# Substitutions in a nanobody directed at a DUF4145 protein

The target was a bacterial DUF4145 domain-containing protein: MQGVMLGQLNTLKHDIENDLIFNLEKQTIGSVVADFLSLAKVSIEEKNKDVAAVLASAAIEDALKRYALLNGLEISEKKMDEVVNAIKSVGLLKGPQASLLSAYVKTRNKAFHAEWDNLETPEVKSLISFTEEFILKNLS

The starting nanobody, numbered sequentially along its chain, was: QVQLQESGGGLVQPGGSLRLSCAASGTTEPPPIMGWYRQAPGKERELVASIDVYGETYYAESVEGRFTISRDNVKNTLYLQMNSLKPEDTAMYYCRDLWDDSWGQGTQVTVSS

This is the structural model for those sequences.
Amino acid sequence: MQGVMLGQLNTLKHDIENDLIFNLEKQTIGSVVADFLSLAKVSIEEKNKDVAAVLASAAIEDALKRYALLNGLEISEKKMDEVVNAIKSVGLLKGPQASLLSAYVKTRNKAFHAEWDNLETPEVKSLISFTEEFILKNLS
Amino acid sequence: QVQLQESGGGLVQPGGSLRLSCAASGTTEPPPIMGWYRQAPGKERELVASIDVYGETYYAESVEGRFTISRDNVKNTLYLQMNSLKPEDTAMYYCRDLWDDSWGQGTQVTVSS
Repeated sequence: MQGVMLGQLNTLKHDIENDLIFNLEKQTIGSVVADFLSLAKVSIEEKNKDVAAVLASAAIEDALKRYALLNGLEISEKKMDEVVNAIKSVGLLKGPQASLLSAYVKTRNKAFHAEWDNLETPEVKSLISFTEEFILKNLS
Repeated sequence: QVQLQESGGGLVQPGGSLRLSCAASGTTEPPPIMGWYRQAPGKERELVASIDVYGETYYAESVEGRFTISRDNVKNTLYLQMNSLKPEDTAMYYCRDLWDDSWGQGTQVTVSS
């Protein structure tokens, strides 16, 4: 009786420790991306649309690459559209979020190619909002 | 390809109101972000208001408090309620899907006594 109870407690302890380690790793990934998004929001308030776009674009790129990696996808040296296609092809995203992902990557590509005249402040704010929702849903 | 059709423009006296509509077709999903632009004679087009799929809105300072943007995702229609209209609001108003870079043909708003 006592030996069986100790074995059950050790198994529970191991499960809790693994869950905690997994949650801390997931939290660390989210913290880095959250810092970029916080700076992007400050840049919007300071009317620096282009700086905000660069920061938000870095945030979504990092979030998508980390999401792909955590789900076992091969993304080494792949371009952003290849990462997006890999995520979609294995069914990791469904419904509206999958459709919106392609649109928001277009916004990131404008910033990546320095197409500042093709970027509006509301586009950048919308990219920030999408990235926050993506992180909450998929990396938290 | 998204197709956009504006309506609701016209001639109105200062202090009056108009409601613009923009019907979007050629898509089964709501556009991620849509906006209203305007172009007065001799001026460049300017963003007047926008609304995204999350309901976040933007207004140009010149129209804030007087204009209200909204969208109906079931009807795939964008609206602009324009109150307390001024002569400086006279312009051609355009609906735009910001991501697909699609524009409507425009609807004229003229505010004159």

All structures and changes in binding were computed, not measured.

## 1. V53→Y

With V53→Y in the binder, the complex was predicted to be about as stable as before. This CDR2 valine lay against target L100, and tyrosine kept that contact while also reaching target P96. The extra reach brought no evident benefit, and the starting design remained the parent sequence.

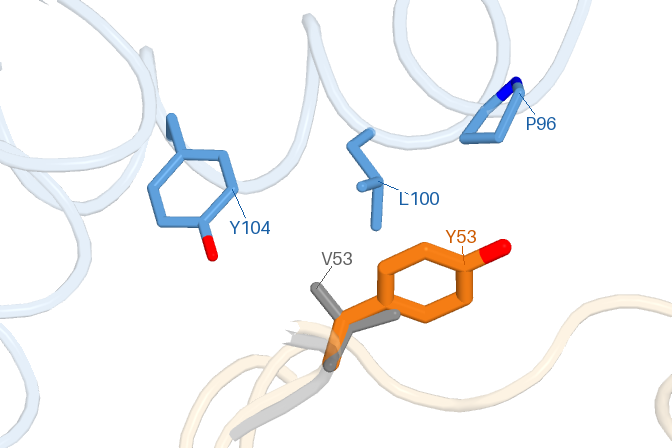
V53→Y, with the old side chain in gray, the new one in orange and target P96, L100 and Y104 in blue. The close-ups each come from a single predicted structure, whose polar contacts are dashed; only those that persist from model to model count as bonds in the text.

## 2. D52→N

Under D52→N, the modelled interface became weaker. In CDR2, D52 had rested against target S126 and hydrogen-bonded to it, whereas the variant could not be placed reliably. Asparagine is similar in size but neutral, which suggests that the carboxylate mattered. D52 was kept.

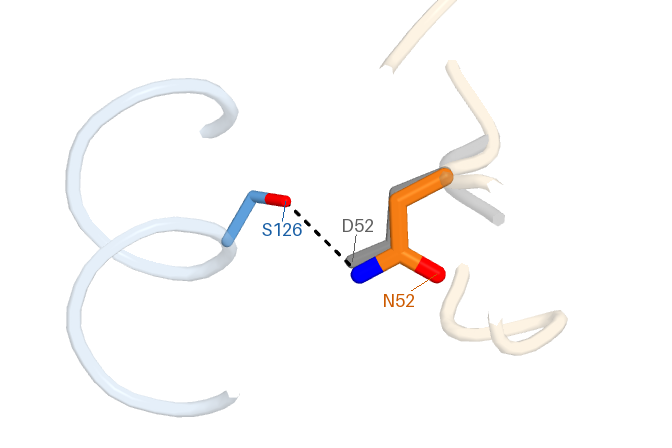
D52→N beside target S126.

## 3. Y54→D

The substitution Y54→D left predicted affinity lower. The CDR2 tyrosine had covered target S129, F130 and E133, with a hydrogen bond to E133. No dependable binding mode emerged for the variant, but aspartate would remove the ring surface and could bring a negative charge near that glutamate.

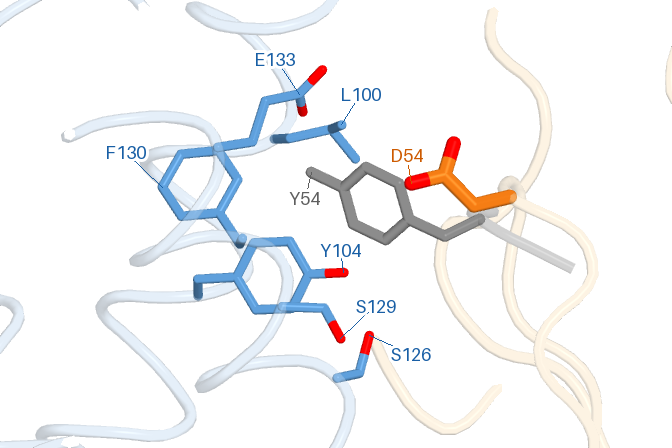
Y54→D laid onto the parent's pose, near target S129, F130 and E133.

## 4. S50→D and Y54→L

Against the parent sequence, the variant with S50→D and Y54→L lost heavily on predicted affinity. Of these CDR2 residues, S50 had only grazed target P122, while Y54 had engaged target S129, F130 and E133. The variant's placement was uncertain, and the loss could not be divided between the added charge and the missing tyrosine.

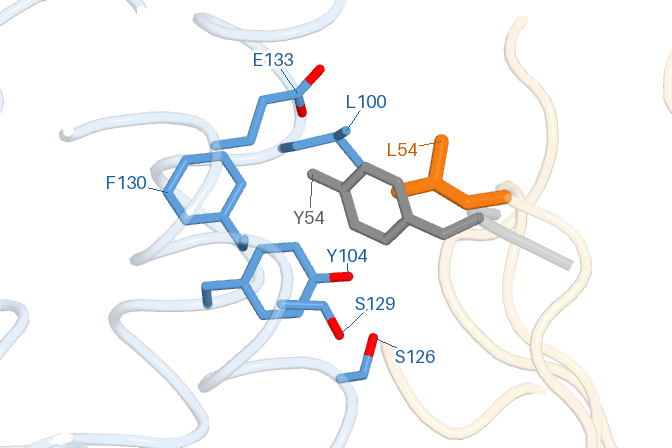
Y54→L superimposed on the parent's pose, with target S129, F130 and E133.

## 5. Y54→A

The Y54→A form was computed to perform far worse against the target than the parent sequence, and it found no well-defined orientation. Alanine adds no charge, so the likely cause was loss of the ring's packing and of the hydrogen bond to target E133. The contacts did not explain why aspartate had cost less.

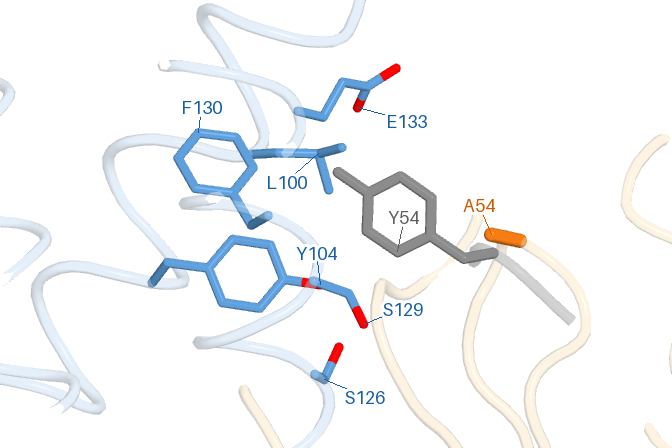
Y54→A overlaid on the parent's pose, facing target S129, F130 and E133.

## 6. P32→L

The binder carrying P32→L was expected to bind more weakly than the parent sequence. This CDR1 proline had sat against target L100, and the variant gave no trustworthy complex. Leucine is also nonpolar, so proline's compact shape or its restraint of the loop may have been what counted.

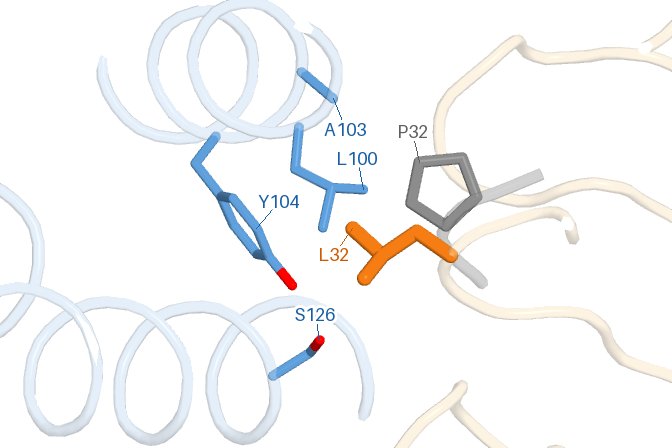
P32→L among target L100, A103 and Y104.

## 7. W99→F

Once the binder acquired W99→F, the predicted complex was more stable. The CDR3 tryptophan had leaned on A103, Y104 and T107 in a target helix. Phenylalanine preserved those contacts and added target E123. Elsewhere, binder Y37 gained packing against target E120, and the backbone of binder L98 formed a hydrogen bond to target K110.

The smaller ring may have let the loop settle more closely onto the target. This variant became the parent sequence.

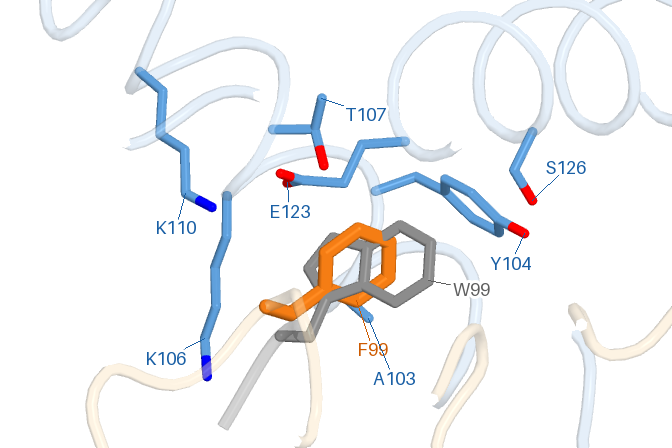
W99→F with target A103, Y104, T107, K110 and E123.

## 8. E56→T

With E56→T, the interface was predicted to weaken. E56 in CDR2 had only brushed target S129, and threonine made no lasting contact. The variant also lost the packing of binder I33 against target E123, along with the recently gained contacts of binder Y37 and L98. A peripheral residue may thus have influenced how the whole nanobody was seated.

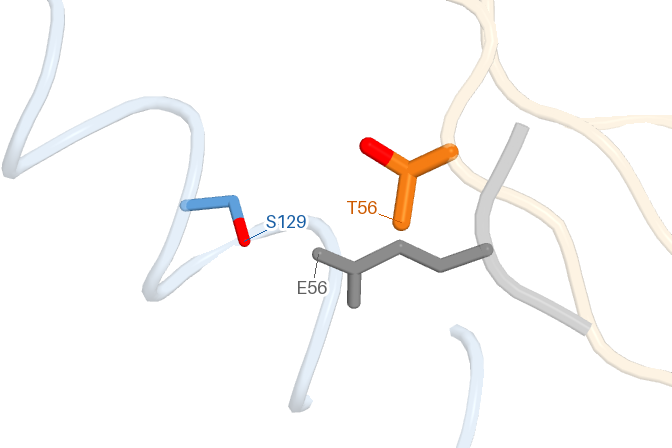
E56→T near target S129.

## 9. L98→D

The substitution L98→D left computed affinity far lower. In CDR3, L98 had lain against target E120 and E123 while its backbone bonded to target K110. The variant had no reliable placement. Aspartate would put a negative charge beside both glutamates, so repulsion plausibly compounded the loss of packing.

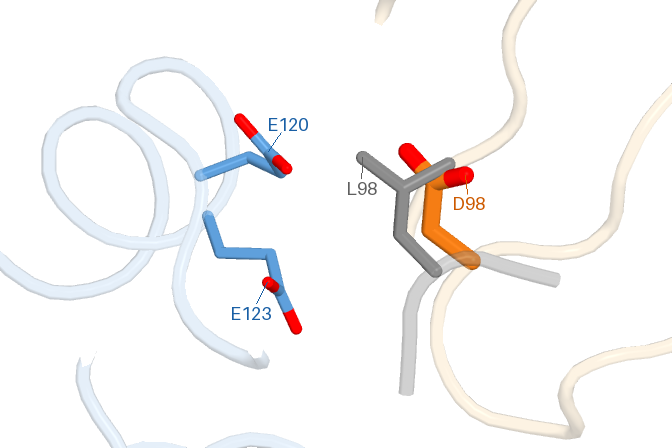
L98→D beside target E120 and E123.

## 10. E29→D and L98→A

Compared with the parent sequence, the variant combining E29→D and L98→A lost on predicted affinity. In CDR1, D29 retained the glutamate's contact with target S99 and added a hydrogen bond to it. Binder A98, however, only skimmed target K110 and E123, without leucine's packing or backbone hydrogen bond, and binder Y37 no longer pressed against target E120.

These losses pointed to the shortened side chain at position 98, although neither substitution was tested alone.

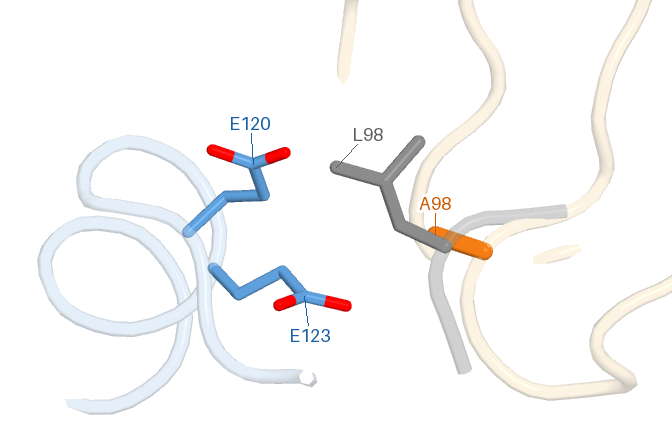
L98→A with target E120 and E123.

## 11. S50→V

The S50→V form performed far worse in the predictions than the parent sequence. Serine had made only glancing contact with target P122, and the variant could not be positioned with confidence. So slight a contact did not explain so large a loss. There may have been too little room for a branched side chain, or the hydroxyl may have supported the nanobody's own structure.

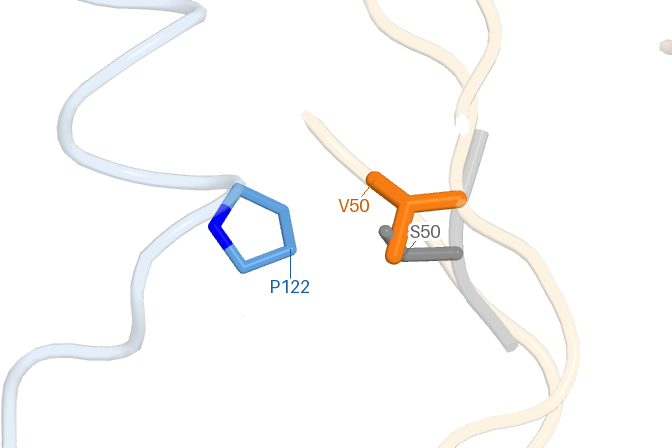
S50→V next to target P122.

## 12. Y54→K and E56→N

With Y54→K and E56→N together, the nanobody was expected to bind much more weakly than the parent sequence. No convincing arrangement replaced the one in which Y54 met target S129, F130 and E133 and E56 lay at the edge of target S129. Lysine might in principle pair with target E133, but this variant fell short, like the earlier ones lacking the tyrosine. The share due to each substitution was unresolved.

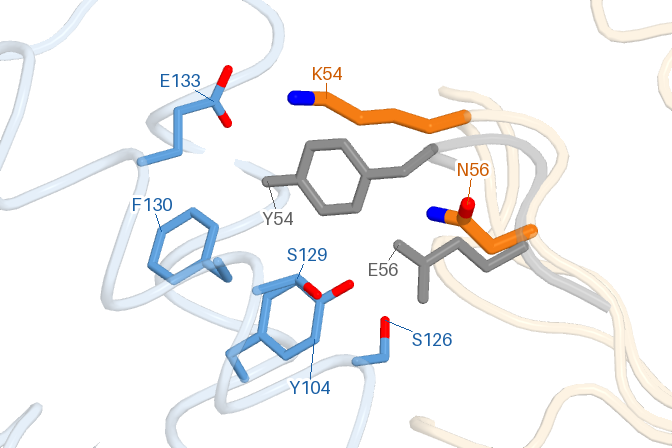
Y54→K and E56→N laid onto the parent's pose, near target S129, F130 and E133.

## 13. P32→Y

When the binder took on P32→Y, the modelled complex was far less stable. In the current parent sequence, P32 nestled against target A103 and Y104, while the variant's contacts could not be established. Taken with the leucine result, this suggested a site suited to a small, rigid residue.

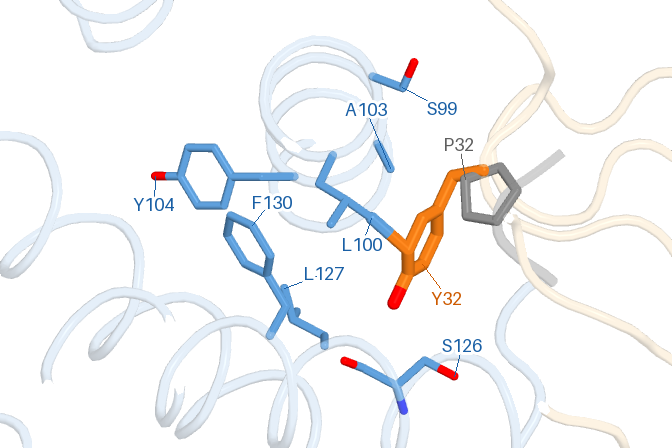
P32→Y amid target L100, A103, Y104 and F130.

## 14. D52→N and E56→Q

Under D52→N and E56→Q, the predicted interface became much weaker. The substitutions neutralized the CDR2 acids bonded to target S126 and bordering target S129, respectively, and the variant's orientation was left in doubt. The loss exceeded that of D52→N alone, suggesting that E56 contributed despite its marginal contact, at least in this background.

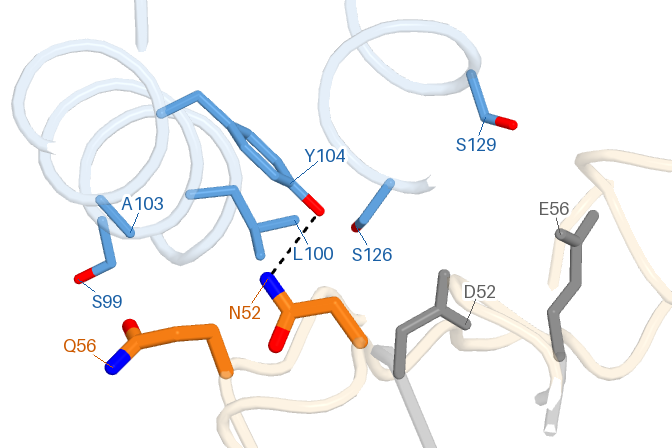
D52→N and E56→Q, with target residues including S126 and S129.

## 15. F99→N

The substitution F99→N left predicted affinity far higher. Phenylalanine had contacted target A103, Y104, T107 and E123 through packing alone. Asparagine instead fitted against target A103 and K106 and formed hydrogen bonds to target T107 and the backbone of A103.

This stretch of helix offered polar groups that a phenyl ring could not satisfy, which probably favored the small amide. The variant became the parent sequence.

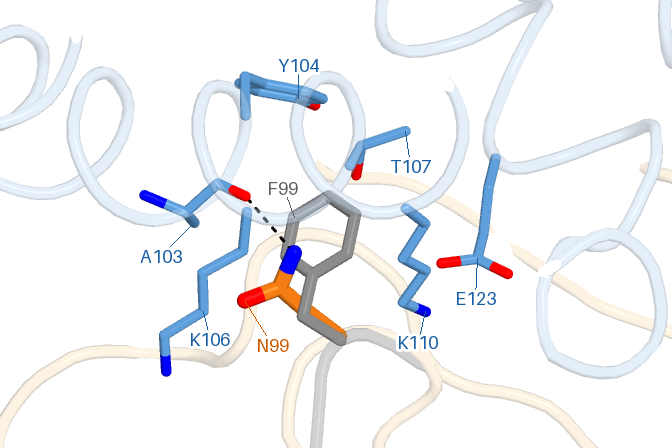
F99→N against target A103, Y104, K106 and T107.

## 16. Y58→D and N99→I

Against this new parent sequence, the variant with Y58→D and N99→I won on predicted affinity. In CDR2, D58 kept the tyrosine's contact with target P122 and added a salt bridge to target K125. Binder I99 gave up asparagine's hydrogen bonds but lay against target A103, Y104, K106 and E123, with its backbone bonded to target K110.

Elsewhere, binder R96 gained a salt bridge to target E120, while binder I33 and L98 lost their packing against target E123. Better charge pairing, broader packing at position 99, or both could have produced the gain, since neither substitution was isolated. Both were carried forward.

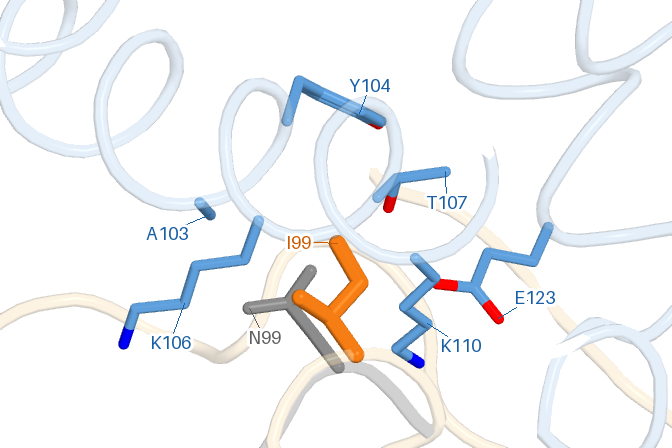
N99→I with target A103, Y104, K106, K110 and E123.

## What the predictions favored

The best design differed from the start by Y58→D and W99→I and was predicted to bind far more strongly. Its sequence was: QVQLQESGGGLVQPGGSLRLSCAASGTTEPPPIMGWYRQAPGKERELVASIDVYGETDYAESVEGRFTISRDNVKNTLYLQMNSLKPEDTAMYYCRDLIDDSWGQGTQVTVSS

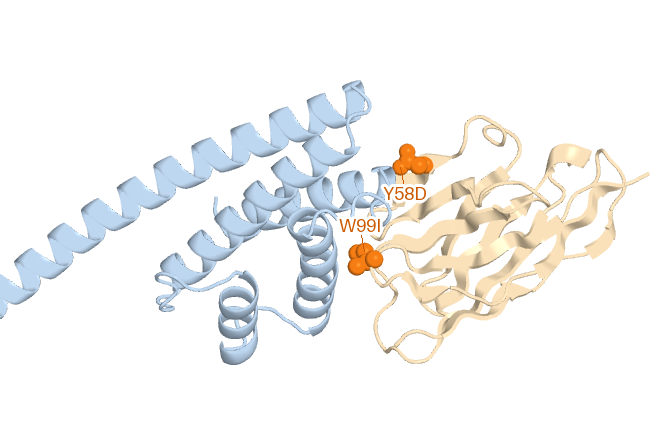
The whole final complex, with the target in pale blue, the binder in pale orange and the side chains changed by Y58→D and W99→I as orange spheres.

Along the target helix bearing A103 to K110, the predictions favored a side chain smaller than tryptophan at binder position 99. Hydrogen-bonding asparagine surpassed phenylalanine, and isoleucine served well in the company of D58. Nearby, they favored compact P32 and the bulk of L98 against target E120.

Complementary charges also marked the best modelled interface. Binder D58, R96 and D100 paired with target K125, E120 and K106, respectively, although their separate contributions were not tested. In CDR2, the preferred residues were tyrosine at 54 for target S129, F130 and E133, aspartate at 52 for target S126, serine at 50 and glutamate at 56. Position 53 accepted either valine or tyrosine.

The predictions argued against replacing binder Y54, enlarging P32 or S50, neutralizing D52 or E56, and shortening L98, especially to an acid facing the target's glutamates.